Client: What is the target, and where is the site?

Consultant: It is a DUF6314 family protein from Kineosporia. The site is mostly strands, with some adjoining loops. All structures and outcomes here are computed, not measured.

Client: Here is the target: MDVVPGFSVEVAVDVAEQVFGRLPGRWTLSRVMHPDKGTASGSATFTPAGPGRLHYREDVEVRLPGGYVGEAYREYEYVLEQTLIRVLLADGTTMHLLAFAQEEGGDVWTAADIHDCRADQYRGTYRMGPGDHLTVDMKVDGPAKDYRIVTEYGRA

And the starting 63-residue minibinder: MTKEELKKAMDTIVMVYAPDLVFQPQDPVLSDEELKEAEEFLEKLKKKYNIPEGQKIEFIYDR

Predicted starting complex, target first:
Amino acid sequence: MDVVPGFSVEVAVDVAEQVFGRLPGRWTLSRVMHPDKGTASGSATFTPAGPGRLHYREDVEVRLPGGYVGEAYREYEYVLEQTLIRVLLADGTTMHLLAFAQEEGGDVWTAADIHDCRADQYRGTYRMGPGDHLTVDMKVDGPAKDYRIVTEYGRA
Amino acid sequence: MTKEELKKAMDTIVMVYAPDLVFQPQDPVLSDEELKEAEEFLEKLKKKYNIPEGQKIEFIYDR
């Protein structure tokens, strides 16, 4: 049996629980869509939806190049699964499966995963920093897609 | 806003905001015929950007 150096199931469970426990509540949201695809700002909430489950909802104002403006919302589910946090789309599809780890010498926890949707690839990097700061960096590549979305969350 | 400006905005939103989105543009107010045309264009964009059938992308327009 091959063992990953430095890996401990008990530590990984503890990390997942700590990150998951930081999510509940209301967050401010600032988003930039690269290259030059616009911005969004607003709020997001993680609301308890049963044991080890949070309902995520964001409500934002979107500003596109050229001054076009609108309002948007979307919803996901976050599920704590022992050492992992699963992010689910509304139809139950897994967007990402996150194994958070503490970065060397720091107070930052990061996880990354790639979601393949047909010919498109959604590479997400989730960073939980000190205080109330969460960053989600989504790099998307596909036959008709080549963009990156960076979302910064802070406490409301 | 012109029809071309609306189509361009729709294209950008579908490209970068999938998956799962409900979007309400601030303008324009659409006639029944314009709404039909916009809905047909949205379906074309879903194919263009490989949006799976079960993913929610909705545009809500003033009437």

My first candidate mutates the binder with Met1Phe/Asp20Arg.

Consultant: It is predicted to be strongly deleterious. Originally, Met1 touches target Tyr68, and loop residue Asp20 hydrogen-bonds to the backbone of target Ala90. Arginine may not reproduce that bond, but the candidate has no reliable pose to check.

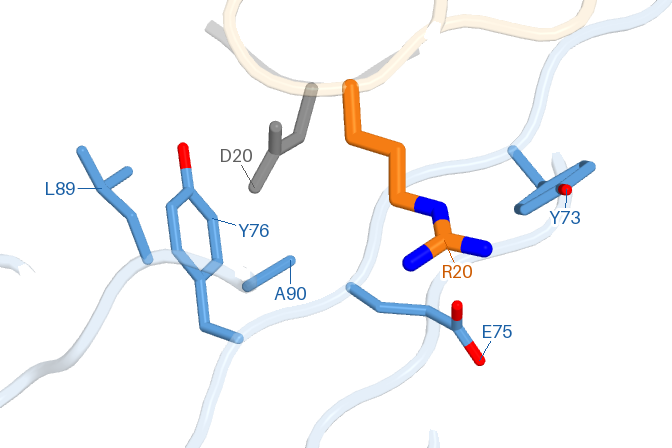
Asp20Arg near target Glu75, Leu89 and Ala90, with the old side chain gray, the new orange and target residues blue. Dashes in these pictures mark polar contacts in a single prediction; only those that persist from model to model count as bonds in the text.

Client: What about Phe23Trp/Asn50His?

Consultant: Expect it to hurt badly. Phe23, on the binder's strand, lies against target Val62, Tyr68 and Gly70 through Ala72, while Asn50 only grazes the target. Tryptophan may be too bulky, though no dependable pose emerges.

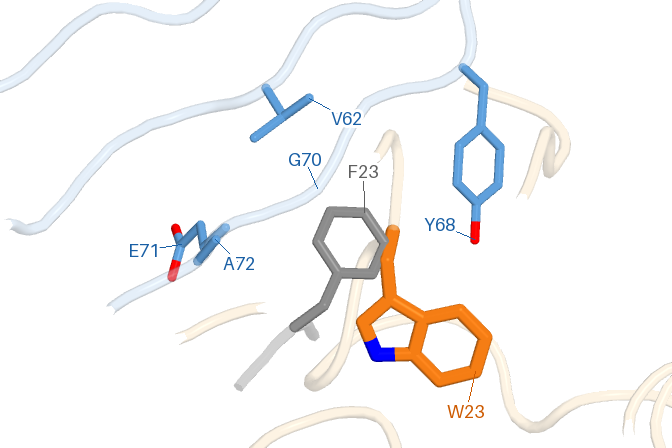
Phe23Trp, overlaid on the earlier pose, near target Val62 and Gly70.

Client: And Tyr17Ser/Tyr49Ile?

Consultant: This is predicted to diminish binding sharply. Binder Tyr17 hydrogen-bonds to target Arg31 and touches Met33, Val62 and Arg74; binder Tyr49 meets target Ala144 and Lys145. Losing both rings probably sacrifices packing, but the new placement is uncertain.

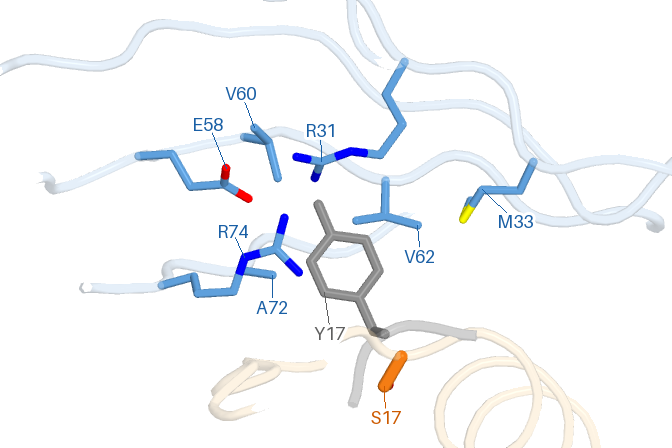
Tyr17Ser near target Arg31, Met33 and Arg74.

Client: How does Val22Ala/Pro25Glu fare?

Consultant: It is expected to hurt greatly, with no trustworthy pose. Binder Val22 pairs backbones with target Tyr73, and binder Pro25 touches target Tyr68. Alanine favors strands less than valine, and losing proline adds flexibility, so the pairing may loosen.

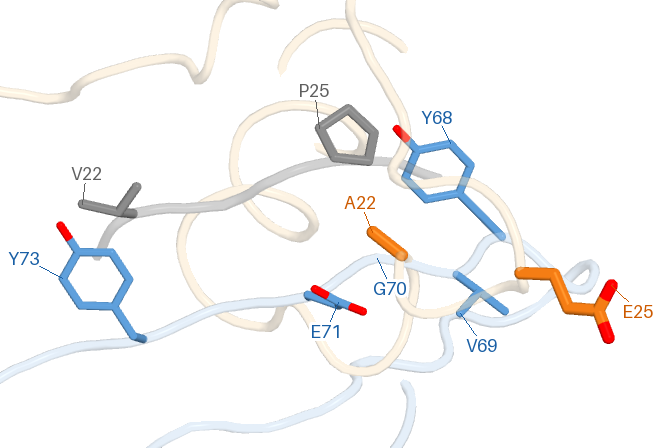
Val22Ala/Pro25Glu, overlaid on the earlier pose, near target Tyr68 and Tyr73.

Client: What of Thr12Arg/Gln24Arg?

Consultant: This is predicted to be beneficial and becomes the working design. In the first helix, Arg12 keeps threonine's contact with target Leu64 but sits near the like-charged Lys37. Arg24 retains the backbone pairing with target Glu71. Binder Met1 and Ala9 shift from target Tyr68 to Val69. These contacts don't clearly explain the gain.

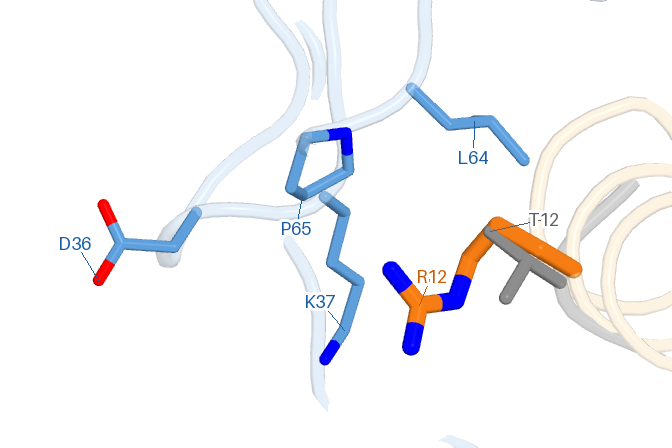
Thr12Arg near target Lys37 and Leu64.

Client: Suppose we add Gln26Ser/Gln55Phe.

Consultant: That is predicted to diminish binding. In the binder's loops, Ser26 keeps the backbone pairing with target Val69, and Phe55 gains contacts with target Leu89, Cys117 and Tyr122. The contacts leave the loss unexplained.

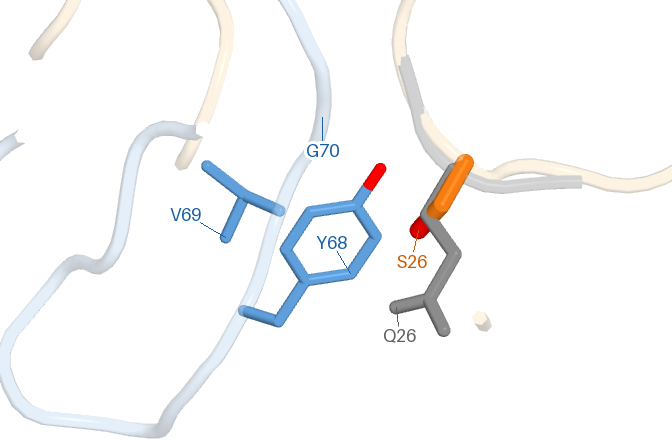
Gln26Ser near target Tyr68 and Val69.

Client: And Tyr17Lys/Gly54Ala?

Consultant: The pair is predicted to be highly deleterious, and its pose is unresolved. Binder Tyr17 rests against target Arg31, Met33 and Val62, while Gly54 only brushes target Asp91. As with serine, losing the ring may be costly, though neither mutation appears alone.

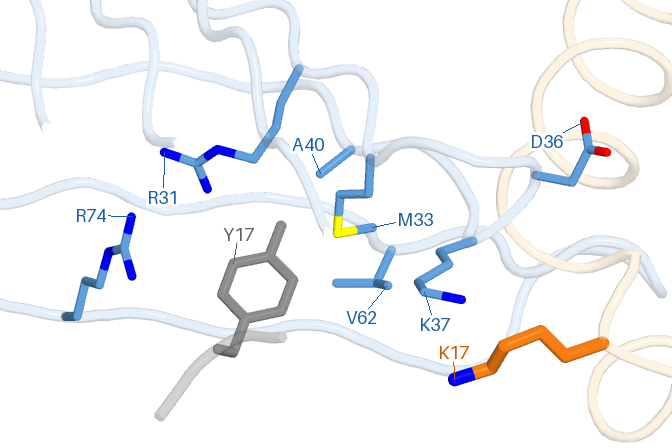
Tyr17Lys, overlaid on the earlier pose, near target Arg31, Met33 and Val62.

Client: What happens with Phe23Tyr/Asn50Trp?

Consultant: Binding is predicted to diminish greatly. Tyr23 keeps target Val62 and Gly70 but loses Val69 and Glu71. In the working design, loop residue Asn50 hydrogen-bonds to target Arg118; tryptophan gives up that bond for glancing contact, a plausible cost.

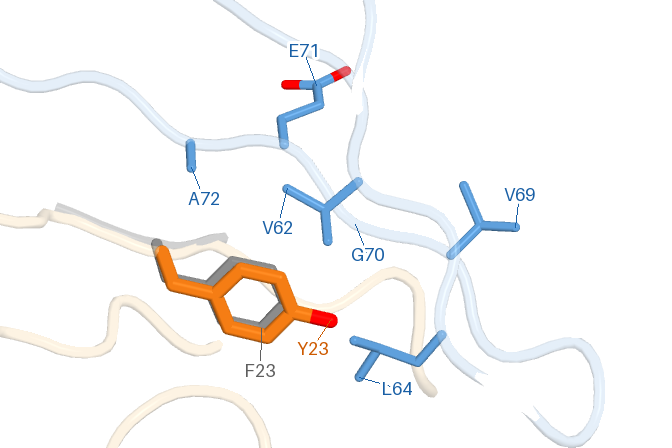
Phe23Tyr near target Val62 and Gly70.

Client: How about Pro52Phe/Lys56Ala?

Consultant: It is expected to hurt severely. Binder Pro52 sits against target Cys117, whereas Lys56 scarcely reaches target Tyr73. The loop may need proline's compact rigidity, but there is no credible pose to confirm it.

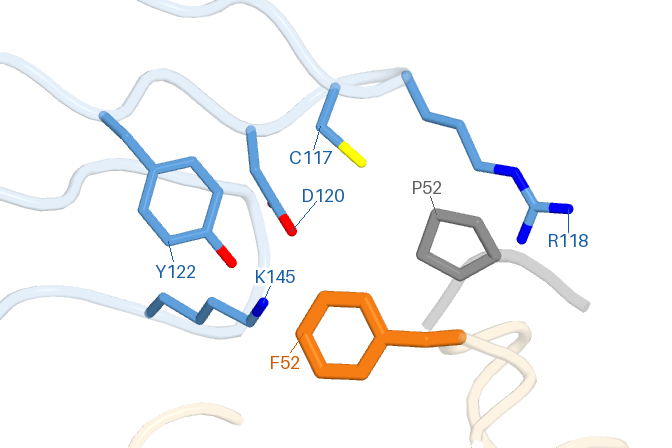
Pro52Phe, overlaid on the earlier pose, near target Cys117 and Arg118.

Client: And Arg12Phe/Gln26Leu?

Consultant: This is predicted to be deleterious. Phe12 removes the like-charge encounter with target Lys37 and touches Met33, Gly38 and Leu64. Leu26 keeps its backbone pairing and adds packing with target Val69. The contacts don't account for the decline.

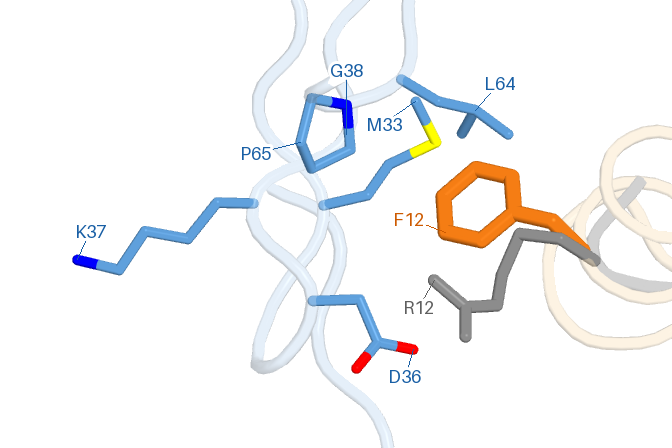
Arg12Phe near target Met33, Gly38 and Leu64.

Client: What about Arg12Asn/Met15Gly?

Consultant: It is predicted to diminish binding heavily, leaving no convincing pose. Binder Arg12 touches target Leu64, and Met15 touches target Lys37 and Tyr147. Asparagine and glycine both favor helices poorly, so the first helix may suffer.

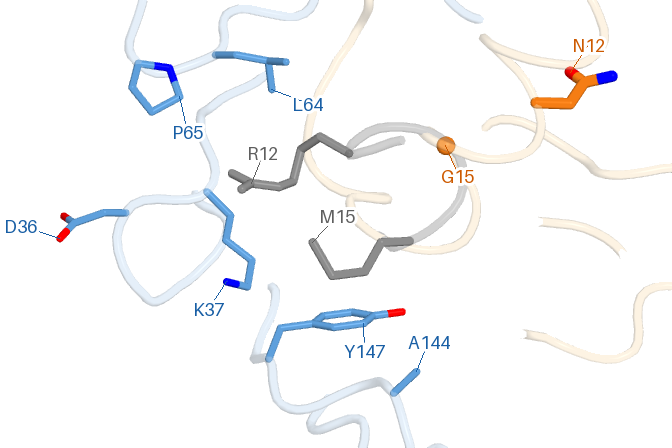
Arg12Asn/Met15Gly, overlaid on the earlier pose, near target Lys37, Leu64 and Tyr147.

Client: How does Lys8Glu/Ala9Met do?

Consultant: It is predicted to boost binding and is carried forward. Lys8 has no steady contact, whereas Glu8 hydrogen-bonds to target Tyr68. Position 9 switches from target Val69 to Tyr68, which binder Met1 and Glu5 also engage. Surrounding that tyrosine with polar and greasy partners plausibly explains the gain.

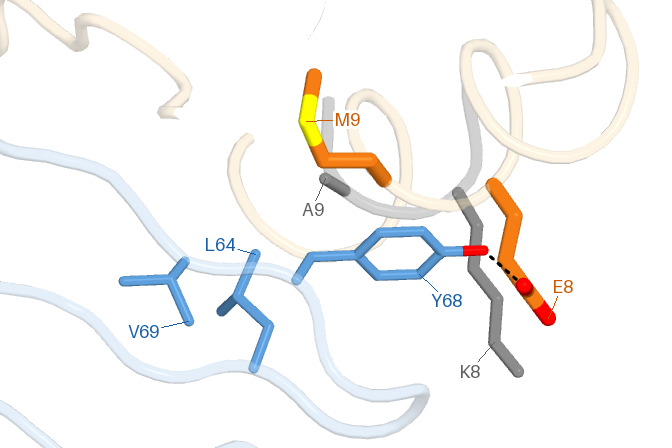
Lys8Glu/Ala9Met near target Tyr68 and Val69.

Client: And Asp20Asn/Phe41Tyr?

Consultant: The predicted effect is neutral, so the working design stays. Asn20 trades a hydrogen bond to the backbone of target Ala90 for one to that of Glu75, perhaps an even exchange. Position 41, in the binder's second helix, has no steady target contact either way.

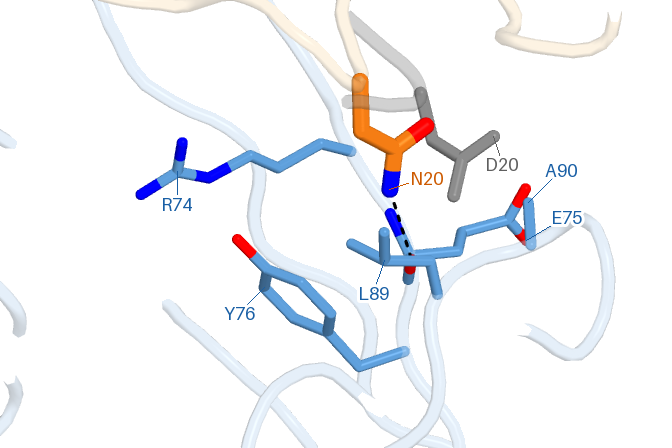
Asp20Asn near target Glu75 and Ala90.

Client: What does Met15Asp/Pro28Val do?

Consultant: It is expected to help, and both mutations join the working design. Met15 simply lies against target Lys37, while Asp15 forms a salt bridge with it. Loop position 28 makes no steady contact before or after. The charge pairing is the likelier cause, though it isn't isolated.

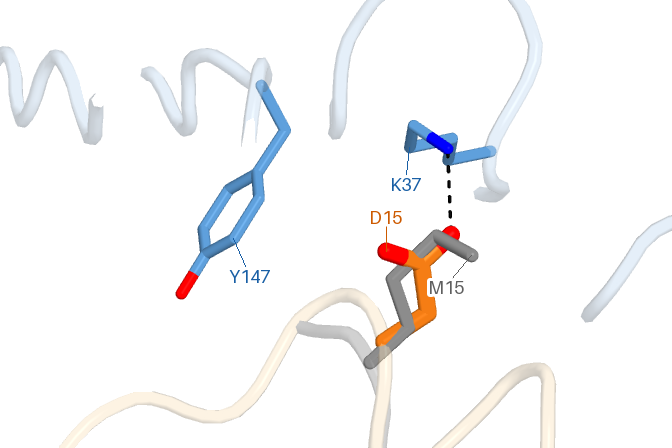
Met15Asp near target Lys37 and Tyr147.

Client: And Val16Leu/Pro25Ala?

Consultant: That is predicted to be strongly deleterious. Leu16 keeps target Met33 and Lys37 and adds Tyr147, while Ala25 loses proline's faint contacts. Binder Glu8 and Arg12 both let go of target Tyr68. A larger side chain may displace the helix, or losing proline may relax the strand.

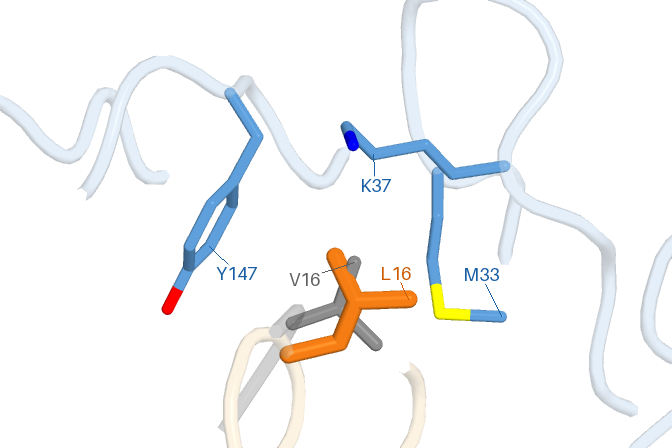
Val16Leu near target Met33, Lys37 and Tyr147.

Client: What about Arg12Glu/Gln26Met?

Consultant: It is predicted to be neutral and isn't kept. Arg12 hydrogen-bonds to the backbone of target Pro65; Glu12 bonds to that of Gly66 instead, still touching Pro65 and Tyr68. Met26 preserves the pairing with target Val69. Position 12 seems to accept either charge.

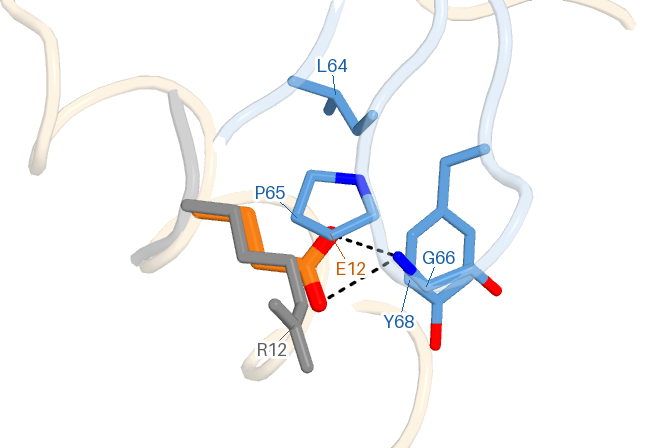
Arg12Glu near target Pro65, Gly66 and Tyr68.

Client: And Leu21Met/Phe23Tyr?

Consultant: Binding is expected to stay about the same. Binder position 21 remains peripheral. Tyr23 keeps target Val62 and Gly70, adding a hydrogen bond to the Gly70 backbone. This casts suspicion on Asn50Trp for the earlier loss, although the working design differs between those candidates.

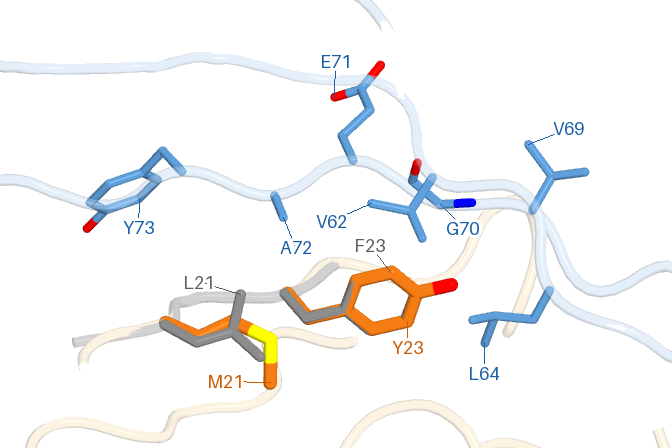
Leu21Met/Phe23Tyr near target Val62, Gly70 and Tyr73.

Client: Which design is best overall?

Consultant: The working design, carrying Lys8Glu/Ala9Met/Thr12Arg/Met15Asp/Gln24Arg/Pro28Val. It is predicted to bind far better than the start, with a confidently modelled interface.

Its sequence is: MTKEELKEMMDRIVDVYAPDLVFRPQDVVLSDEELKEAEEFLEKLKKKYNIPEGQKIEFIYDR

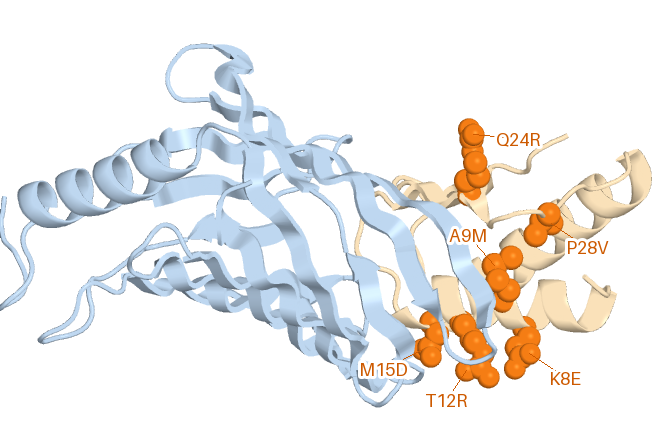
The final complex, with the target pale blue, the binder pale orange and side chains that differ from the start as orange spheres.

Client: So what does this target want?

Consultant: The predictions favor pairing the backbones of binder positions 22, 24 and 26 with target Tyr73, Glu71 and Val69, with phenylalanine or tyrosine at 23 over target Val62 and Gly70. On the first helix, they favor Glu8 and Met9 around target Tyr68, a long charged residue at 12, Asp15 facing target Lys37, and compact Val16 against target Met33. Binder position 20 suits a small hydrogen-bonding side chain.

They also favor keeping binder Tyr17, Val22, Pro25, Tyr49, Asn50 and Pro52. They disfavor glycine in the first helix and bulkier residues at 16, 20, 50 and 52, or tryptophan at 23. Since every mutation comes paired with another, these preferences remain inferences.